# Mutating a minibinder against a bacterial PIN domain-containing protein

The target is a bacterial PIN domain-containing protein.

Target sequence: MDKTKPVVVADAGPIIHLDELGCLDVLADFDKVYVPEAVWQEVLIHRPRAMAAFSALFVRQSPAKISPLVTALTPLYTLHSGEQEALHLCIEFGDSLLLTDDTAARLAAKGLDIAAHGTLGLLVRAIRRQSRSKTEVLALLSAIPTQTTLHIRPSLLAEVIAQVEAGAK

Starting binder sequence: SELAREKRRLERRLSPEDARLVLAVLAVLAAEGMSESGLIDIARYVVERGLSPEARRGMRRFLEANPEFYRAFQ

Predicted complex (target, then binder):
């Protein structure tokens, strides 16, 4: 039975930004979140206590094999080492979900048929998962420009806020 | 086809050398099993943003390490 839940692999962005917002706990309803070595080091540099506060959730694991697809995509998208390791690991698992805020990494994942969620999508998901109310998520979204290092176009953020206000999922 | 259209846009927007590099790497991706929709998304990404010097160098290094694909493309 049971399989069907994808294995979750994270790039650094969502971990860093959810911790900057004080809501890294929204990831707790995943069973495990796999974090490759380059990603682990990047999170430690920016938010040294984030993963330790949720030590049962985060698993430090790097890919054992190099995928030719990720190798070919790397120069096209100028993928950095954390993104490369995360994508290689997603391919090793076979049925995986990538957490990333990077546009290039999301497009690479799409081309590899790997589902991806960013920080905004994870906050909206928190409403559906009932770990946060609509009002709480609106406050978190509004805090992004002043409380995080996530760079996001104001028009995109405004659109997500409007969709949450309208009750869109 | 839609992929052929996007490849022509690459050729119009990029220098002849840059277009050749991108098309060669797309051919490697196709040979490794990437879908046409994935190839189209990549072509659109490159048309929208152009090639940075870093991306150009990276593609050149990749193709030099994989000469069978580069020569087969052209």
């Amino acid at each position: 039975m049971d399989k069907t839940k994808p294995v979750v692999v994270a790039d650094a962005g969502p971990i860093i930004h959810l911790d900057e917002l004080g809501c890294l706990d929204v990831l707790a309803d995943f069973d495990k979140v796999y974090v490759p070595e380059a990603v682990w080091q990047e999170v430690l540099i920016h938010r040294p206590r984030a993963m330790a506060a949720f030590s049962a959730l985060f698993v430090r694991q790097s890919p054992a094999k190099i995928s030719p697809l990720v190798t070919a995509l790397t120069p096209l998208y100028t993928l950095h080492s954390g993104e490369q390791e995360a994508l290689h690991l997603c391919i090793e698992f076979g049925d995986s979900l990538l957490l990333t805020d990077d546009t290039a990494a999301r497009l690479a994942a799409k081309g590899l048929d790997i589902a991806a969620h960013g920080t905004l999508g994870l906050l909206v998901r928190a409403i559906r998962r009932q770990s946060r109310s609509k009002t709480e998520v609106l406050a978190l979204l509004s805090a992004i420009p002043t409380q995080t290092t996530l760079h996001i176009r104001p028009s995109l953020l405004a659109e997500v806020i409007a969709q949450v206000e309208a009750g869109a999922k | 086809s839609e992929l052929a259209r996007e490849k022509r846009r690459l050729e119009r927007r990029l220098s002849p050398e840059d277009a050749r590099l991108v098309l060669a790497v797309l051919a490697v991706l196709a040979a490794e099993g990437m879908s046409e929709s994935g190839l189209i998304d990549i072509a659109r990404y490159v048309v929208e943003r152009g090639l940075s010097p870093e991306a150009r160098r990276g593609m050149r290094r990749f193709l030099e390490a994989n000469p069978e694909f580069y020569r087969a493309f052209q």

All structures and changes in binding described here are computed, not measured.

## V28T and A55G

What do V28T and A55G do to predicted affinity for the target?

Result: They leave it about the same, so the starting design remains the reference, the best design so far. Val28, in binder helix 2, only grazes the target's Ala72, and threonine makes no lasting contact. In helix 4, Gly55 brushes the target's Pro75 and Thr78 as alanine does. Neither position seems to contribute much here.

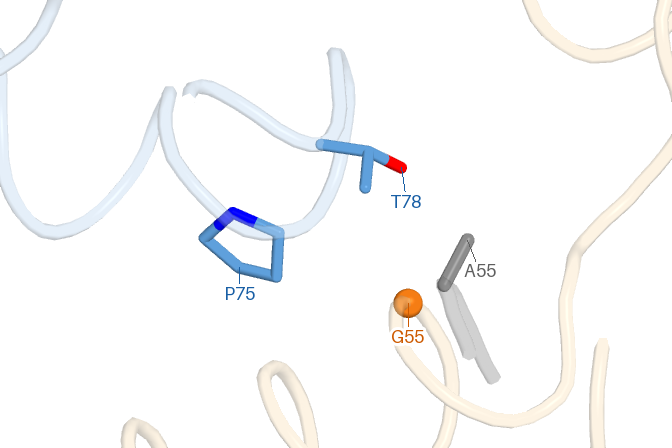
Close-up of A55G, with the old side chain in gray, the new residue in orange and the target's Pro75 and Thr78 in blue. In every panel, a dashed line is a polar contact in that particular model; the text follows the consensus of the predictions, so the two can differ.

## D41N and M59S

If D41N and M59S were the only differences from the reference, would binding remain the same?

Result: No, it is predicted to increase, and this variant becomes the reference. In binder helix 3, Asn41 keeps aspartate's packing against the target's Lys110 but, being neutral, gives up the salt bridge. In helix 4, Met59 packs against the target's Pro75 and Leu76, which the smaller serine hardly reaches. A gain despite these losses may reflect relief of crowding, though neither mutation is tested alone.

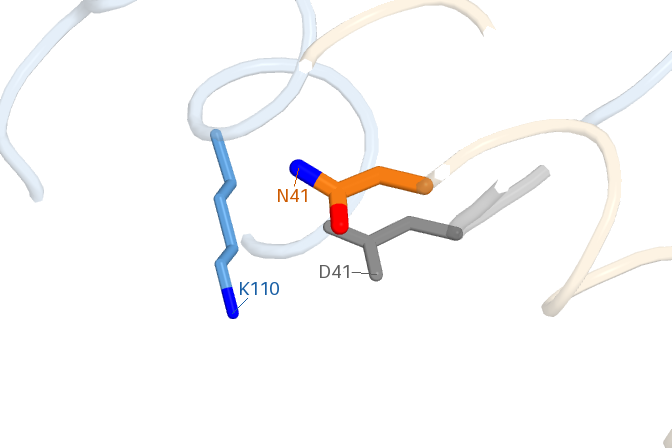
Close-up of D41N beside the target's Lys110.

## L29A and E32H

Do L29A and E32H make this a weaker binder of the target?

Result: No, a stronger one in the prediction, and both mutations are carried forward. Both lie in binder helix 2. Leu29 rests on the target's Leu69, Ala72 and Leu73, whereas alanine just skims Leu69. His32 keeps glutamate's contacts with the target's Pro68 and Leu69. A largely uncharged ring may suit that nonpolar patch better than a carboxylate, but the contacts alone do not explain the gain.

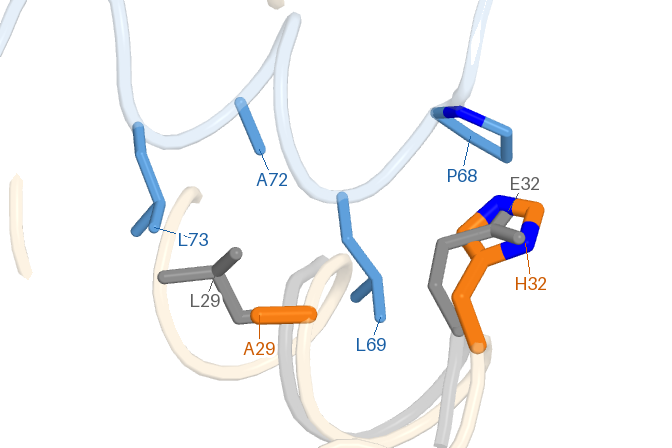
Close-up of L29A and E32H with the target's Pro68, Leu69, Ala72 and Leu73.

## S59F and F62N

Do the helix 4 mutations S59F and F62N tend to improve or spoil binding?

Result: They are predicted to spoil it badly, and the reference stays. Phe59 presses on the target's Pro75 and Leu76, while binder Val25 loses Leu76 and binder Glu54 loses the target's Thr78. Asn62 trades phenylalanine's packing on the target's Thr71 and Ala72 for a hydrogen bond to the Thr71 backbone. Added bulk at 59, lost nonpolar surface at 62, or both could be responsible.

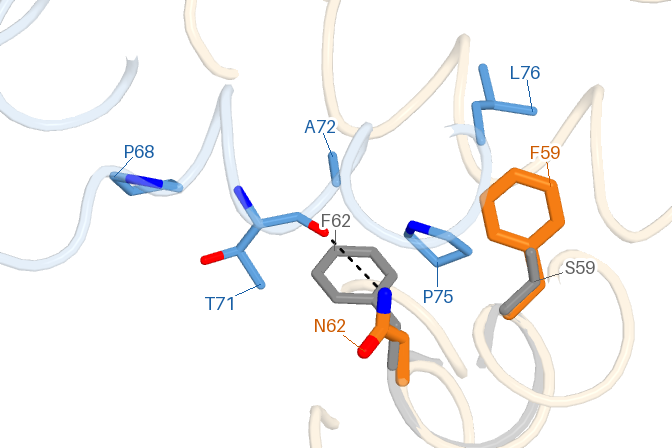
Close-up of S59F and F62N with the target's Pro68, Thr71, Ala72, Pro75 and Leu76.

## A29K and Y45W

Is the variant with A29K and Y45W a poorer binder than the reference?

Result: Yes, a far poorer one by prediction, and it is dropped. No reliable bound structure emerges, so its contacts are unknown. In the reference, binder Ala29 lies near the target's Leu69, and Tyr45 in helix 3 sits against the target's Tyr77 and Leu107. Lysine may bring charge into a nonpolar area, or tryptophan may be too large.

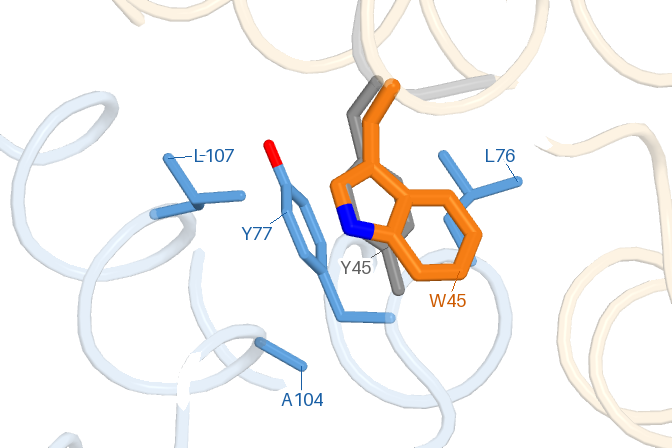
Close-up of Y45W, with the variant laid onto the reference's pose, near the target's Leu76, Tyr77, Ala104 and Leu107.

## G58L and S59F

Does the variant with G58L and S59F gain or lose affinity?

Result: It loses a great deal of predicted affinity and is set aside. The reference's Gly58 and Ser59 both lightly touch the target's Pro75. Enlarging these helix 4 neighbors together may overfill the space, but the model cannot place the variant with confidence.

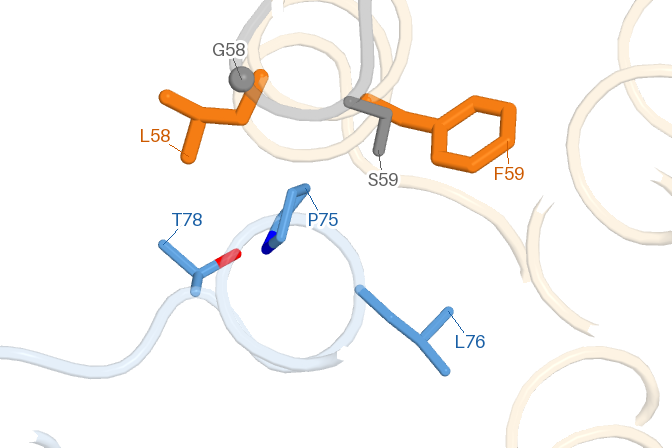
Close-up of G58L and S59F near the target's Pro75, Leu76 and Thr78.

## N41S and S59M

What do N41S and S59M do to affinity for the target?

Result: They sharply reduce it in the model, so neither is kept. Binder Ser41 exchanges asparagine's packing on the target's Lys110 for glancing contacts with Tyr77, Leu107, Lys110 and Gly111. The restored Met59 meets the target's Pro75. Binder Ile42 and Val46 pick up the target's Leu76 while Val25 loses it, suggesting that the binder sits differently.

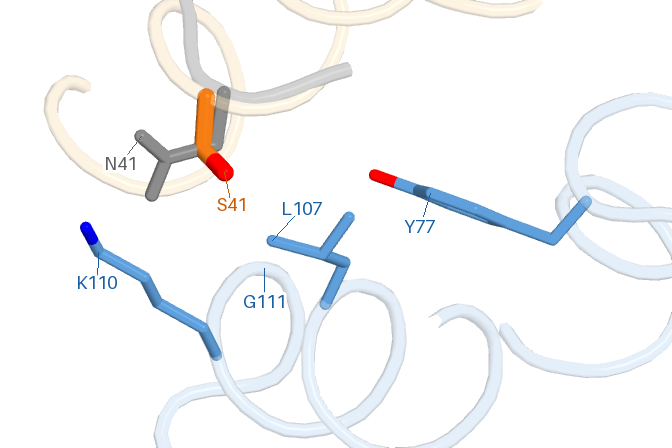
Close-up of N41S with the target's Tyr77, Leu107, Lys110 and Gly111.

## V22L and S59Y

With only V22L and S59Y changed, would binding remain the same?

Result: No, it is expected to fall steeply, and the reference stands. In binder helix 2, Leu22 loses valine's faint contact with the target's Leu76. Tyr59 packs on the target's Ala72, Pro75 and Leu76 and hydrogen-bonds to the Ala72 backbone. However, binder Val25 loses Ala72 and Leu76, and binder Glu54 loses the target's Thr78. The large ring may be making its contacts at the expense of others.

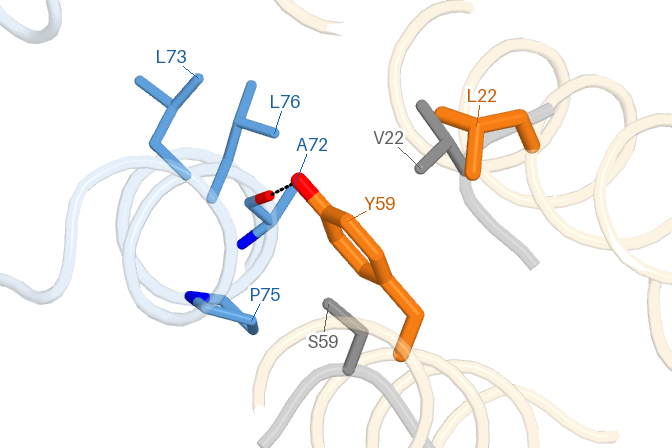
Close-up of V22L and S59Y with the target's Ala72, Leu73, Pro75 and Leu76.

## M34V and A55S

Do M34V and A55S make this a weaker binder?

Result: No, predicted binding is about unchanged, and so is the choice of reference. In the loop after binder helix 2, Met34 reaches the target's Leu69 and Leu73, but the shorter valine keeps only Leu69. The hydroxyl-bearing Ser55 adds hydrogen bonds to the target's Thr78 and Pro75 backbone, while binder Glu54 loses Thr78. Gains and losses may cancel.

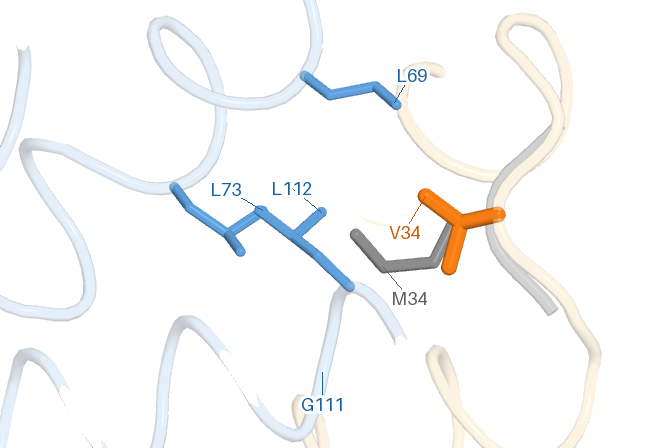
Close-up of M34V with the target's Leu69, Leu73, Gly111 and Leu112.

## A55S and G58I

Do A55S and G58I tend to improve or spoil binding?

Result: They spoil predicted binding severely and are discarded. Both positions face the target's Pro75 in the reference, but the variant has no dependable pose. Since A55S is tolerated alongside M34V, suspicion falls on binder Ile58, whose branching close to the backbone may fit poorly here.

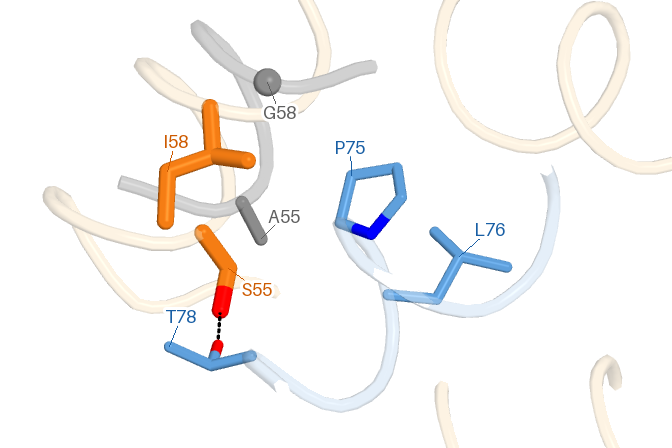
Close-up of A55S and G58I near the target's Pro75, Leu76 and Thr78.

## E54D and F62Q

Is the variant with E54D and F62Q a poorer binder than the reference?

Result: Yes, it is modelled as poorer and is not kept. In binder helix 4, Glu54 lies against the target's Thr78, but aspartate, one carbon shorter, holds no steady contact. Gln62 keeps the target's Thr71 and adds Pro75, yet loses phenylalanine's contact with Ala72. Reduced reach and the loss of a nonpolar ring are both plausible costs.

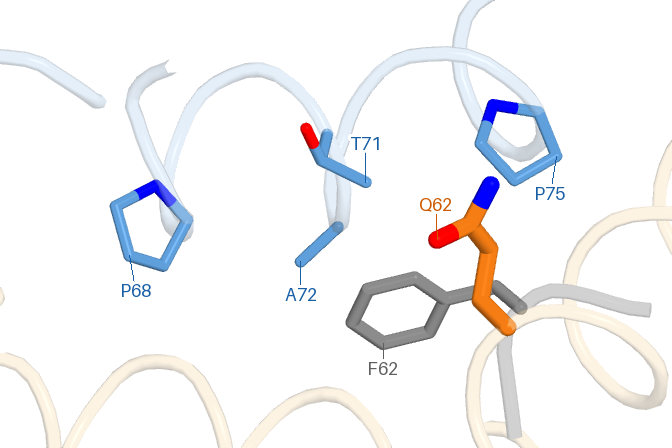
Close-up of F62Q with the target's Pro68, Thr71, Ala72 and Pro75.

## H32I and I42W

Does the variant with H32I and I42W gain or lose affinity?

Result: It is predicted to lose heavily, leaving the reference in place. There, binder His32 covers the target's Pro68 and Leu69, and Ile42 in helix 3 touches the target's Leu73. Tryptophan may be too bulky at 42, but without a trustworthy pose this is a guess.

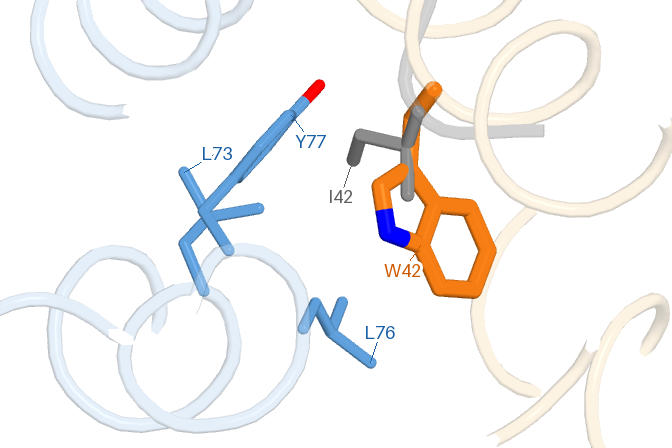
Close-up of I42W near the target's Leu73, Leu76 and Tyr77.

## H32E and G58E

What do H32E and G58E do to affinity for the target?

Result: They greatly reduce computed affinity, and neither is carried forward. Binder Glu32 keeps the target's Pro68 but loses Leu69, and Glu58 packs on the target's Pro75, which glycine only grazes. Both put negative charge against nonpolar residues without forming a salt bridge, a likely penalty.

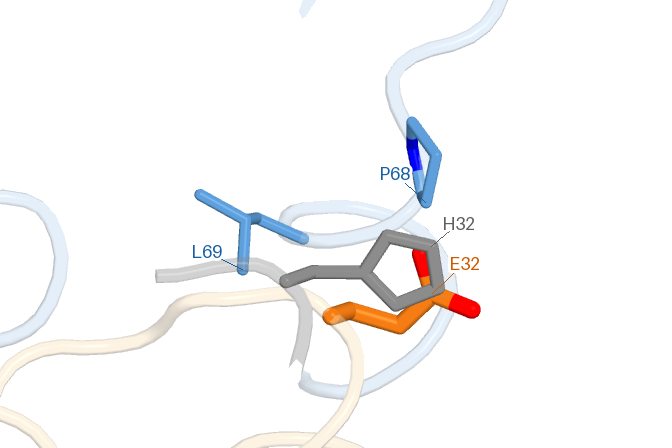
Close-up of H32E with the target's Pro68 and Leu69.

## A55S and G58A

With only A55S and G58A changed, would binding remain the same?

Result: No, the prediction drops a long way, and the reference holds. Binder Ser55 again hydrogen-bonds to the target's Thr78 and Pro75 backbone, and Ala58 settles against Pro75. These contacts look favorable and do not account for the loss.

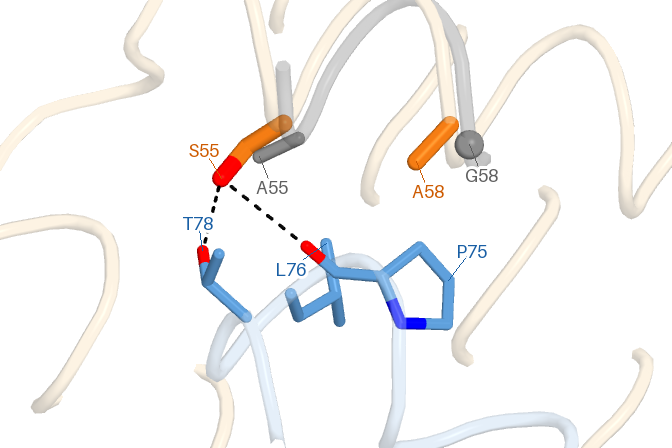
Close-up of A55S and G58A with the target's Pro75, Leu76 and Thr78.

## H32Y and S59Y

Do H32Y and S59Y make this a weaker binder?

Result: Yes, much weaker in the model, so both are dropped. Binder Tyr32 touches the target's Pro68 and Leu69 just as histidine does. Tyr59 packs on the target's Pro75 and Leu76, and again binder Val25 loses Ala72 and Leu76 while Glu54 loses Thr78. The recurring pattern points toward bulk at 59.

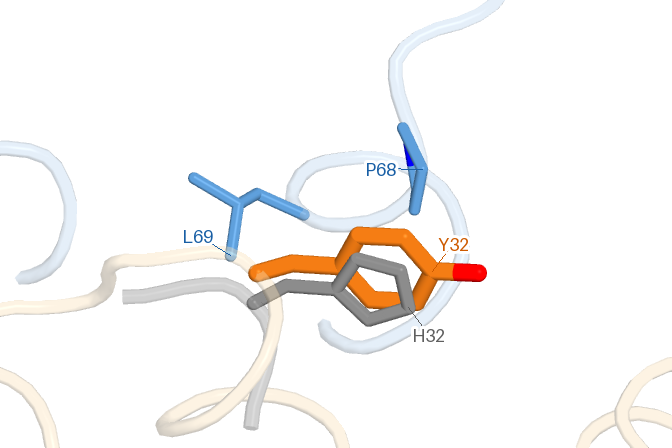
Close-up of H32Y with the target's Pro68 and Leu69.

## M34L and G58M

Do M34L and G58M tend to improve or spoil binding?

Result: They are predicted to improve it, and this variant becomes the reference. Binder Leu34 keeps the target's Leu73 and gives up Leu69. Met58 extends across the target's Thr74, Pro75 and Thr78, where glycine only skims Pro75. Binder Val22, Leu26 and Ile42 close in on the target's Leu76, although His32 loses Leu69, Val25 loses Ala72 and Asn41 loosens from Lys110.

Methionine is long, unbranched and uncharged, a combination that leucine, isoleucine, glutamate and alanine each lack. That may suit position 58, but M34L could share the credit.

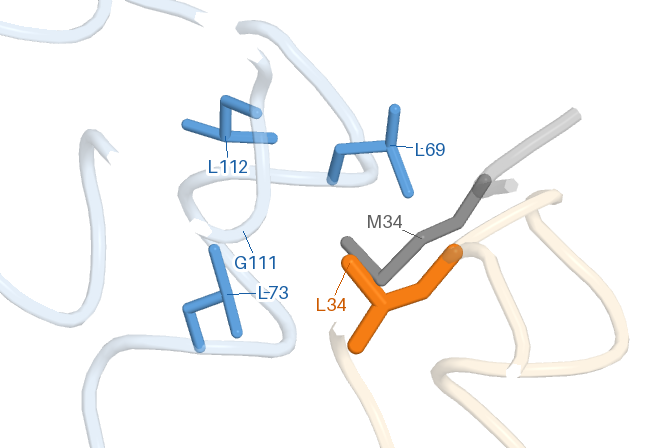
Close-up of M34L with the target's Leu69, Leu73, Gly111 and Leu112.

## N41Q and F62I

Is the variant with N41Q and F62I a poorer binder than the reference?

Result: Yes, it is predicted to be poorer and is not adopted. Binder Gln41 reaches farther than asparagine, packing on the target's Leu107 and Lys110 and hydrogen-bonding to Tyr77 and the Leu107 backbone. Binder Ile42, however, loses its backbone hydrogen bond to Tyr77. Ile62 keeps the target's Thr71 and Pro75 but loses Ala72, as every replacement of Phe62 does.

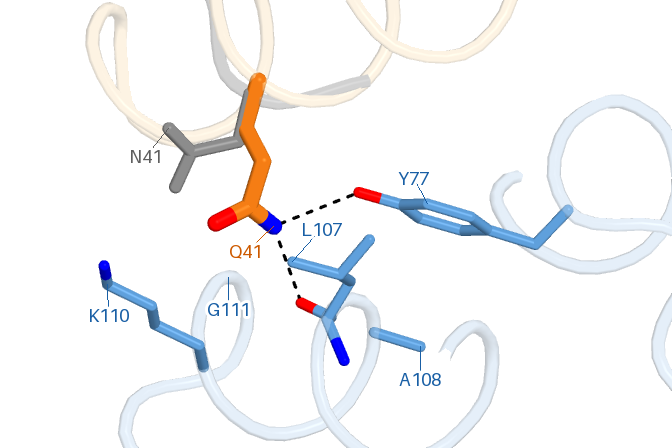
Close-up of N41Q with the target's Tyr77, Leu107, Ala108, Lys110 and Gly111.

## What the target wants from a binder

The best design carries L29A, E32H, M34L, D41N, G58M and M59S. It is predicted to bind far better than the starting design, and its interface is modelled with confidence.

Final binder sequence: SELAREKRRLERRLSPEDARLVLAVLAVAAAHGLSESGLINIARYVVERGLSPEARRMSRRFLEANPEFYRAFQ

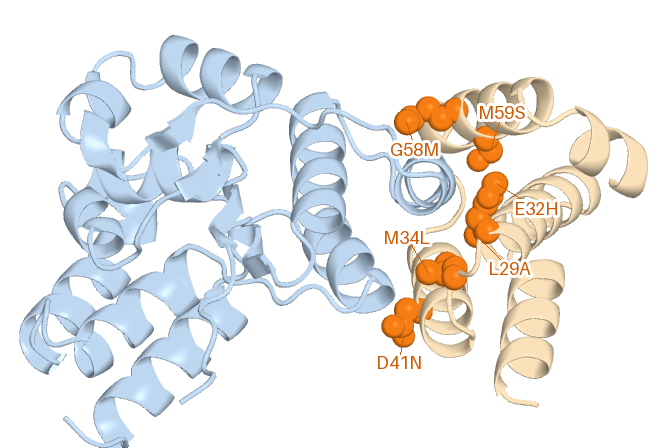
The whole final complex, with the target in pale blue, the binder in pale orange and side chains that differ from the start as orange spheres.

The predictions favor mostly nonpolar cover for the target's helix from Pro68 to Tyr77. Aliphatic binder residues Val22, Val25, Leu26, Ile42 and Val46 surround the target's Leu76, and Leu34 meets Leu73. Aromatic rings serve at binder Phe62, against the target's Thr71, Ala72 and Pro75, and at Tyr45, against Tyr77, Ala104 and Leu107. A flexible methionine at 58 spans the target's Thr74, Pro75 and Thr78.

The favored polar residues are binder His32 beside the target's Pro68, a neutral Asn41, and Glu54, long enough to touch the target's Thr78 and hydrogen-bond to His80. The Ile42 backbone also bonds to the target's Tyr77.

Because mutations come in pairs, individual preferences remain inferences. The predictions favor small residues at 29 and especially 59. They disfavor replacing Phe62, tryptophan at 42 or 45, and charge against the nonpolar surface, and they do not reliably reward extra hydrogen bonds.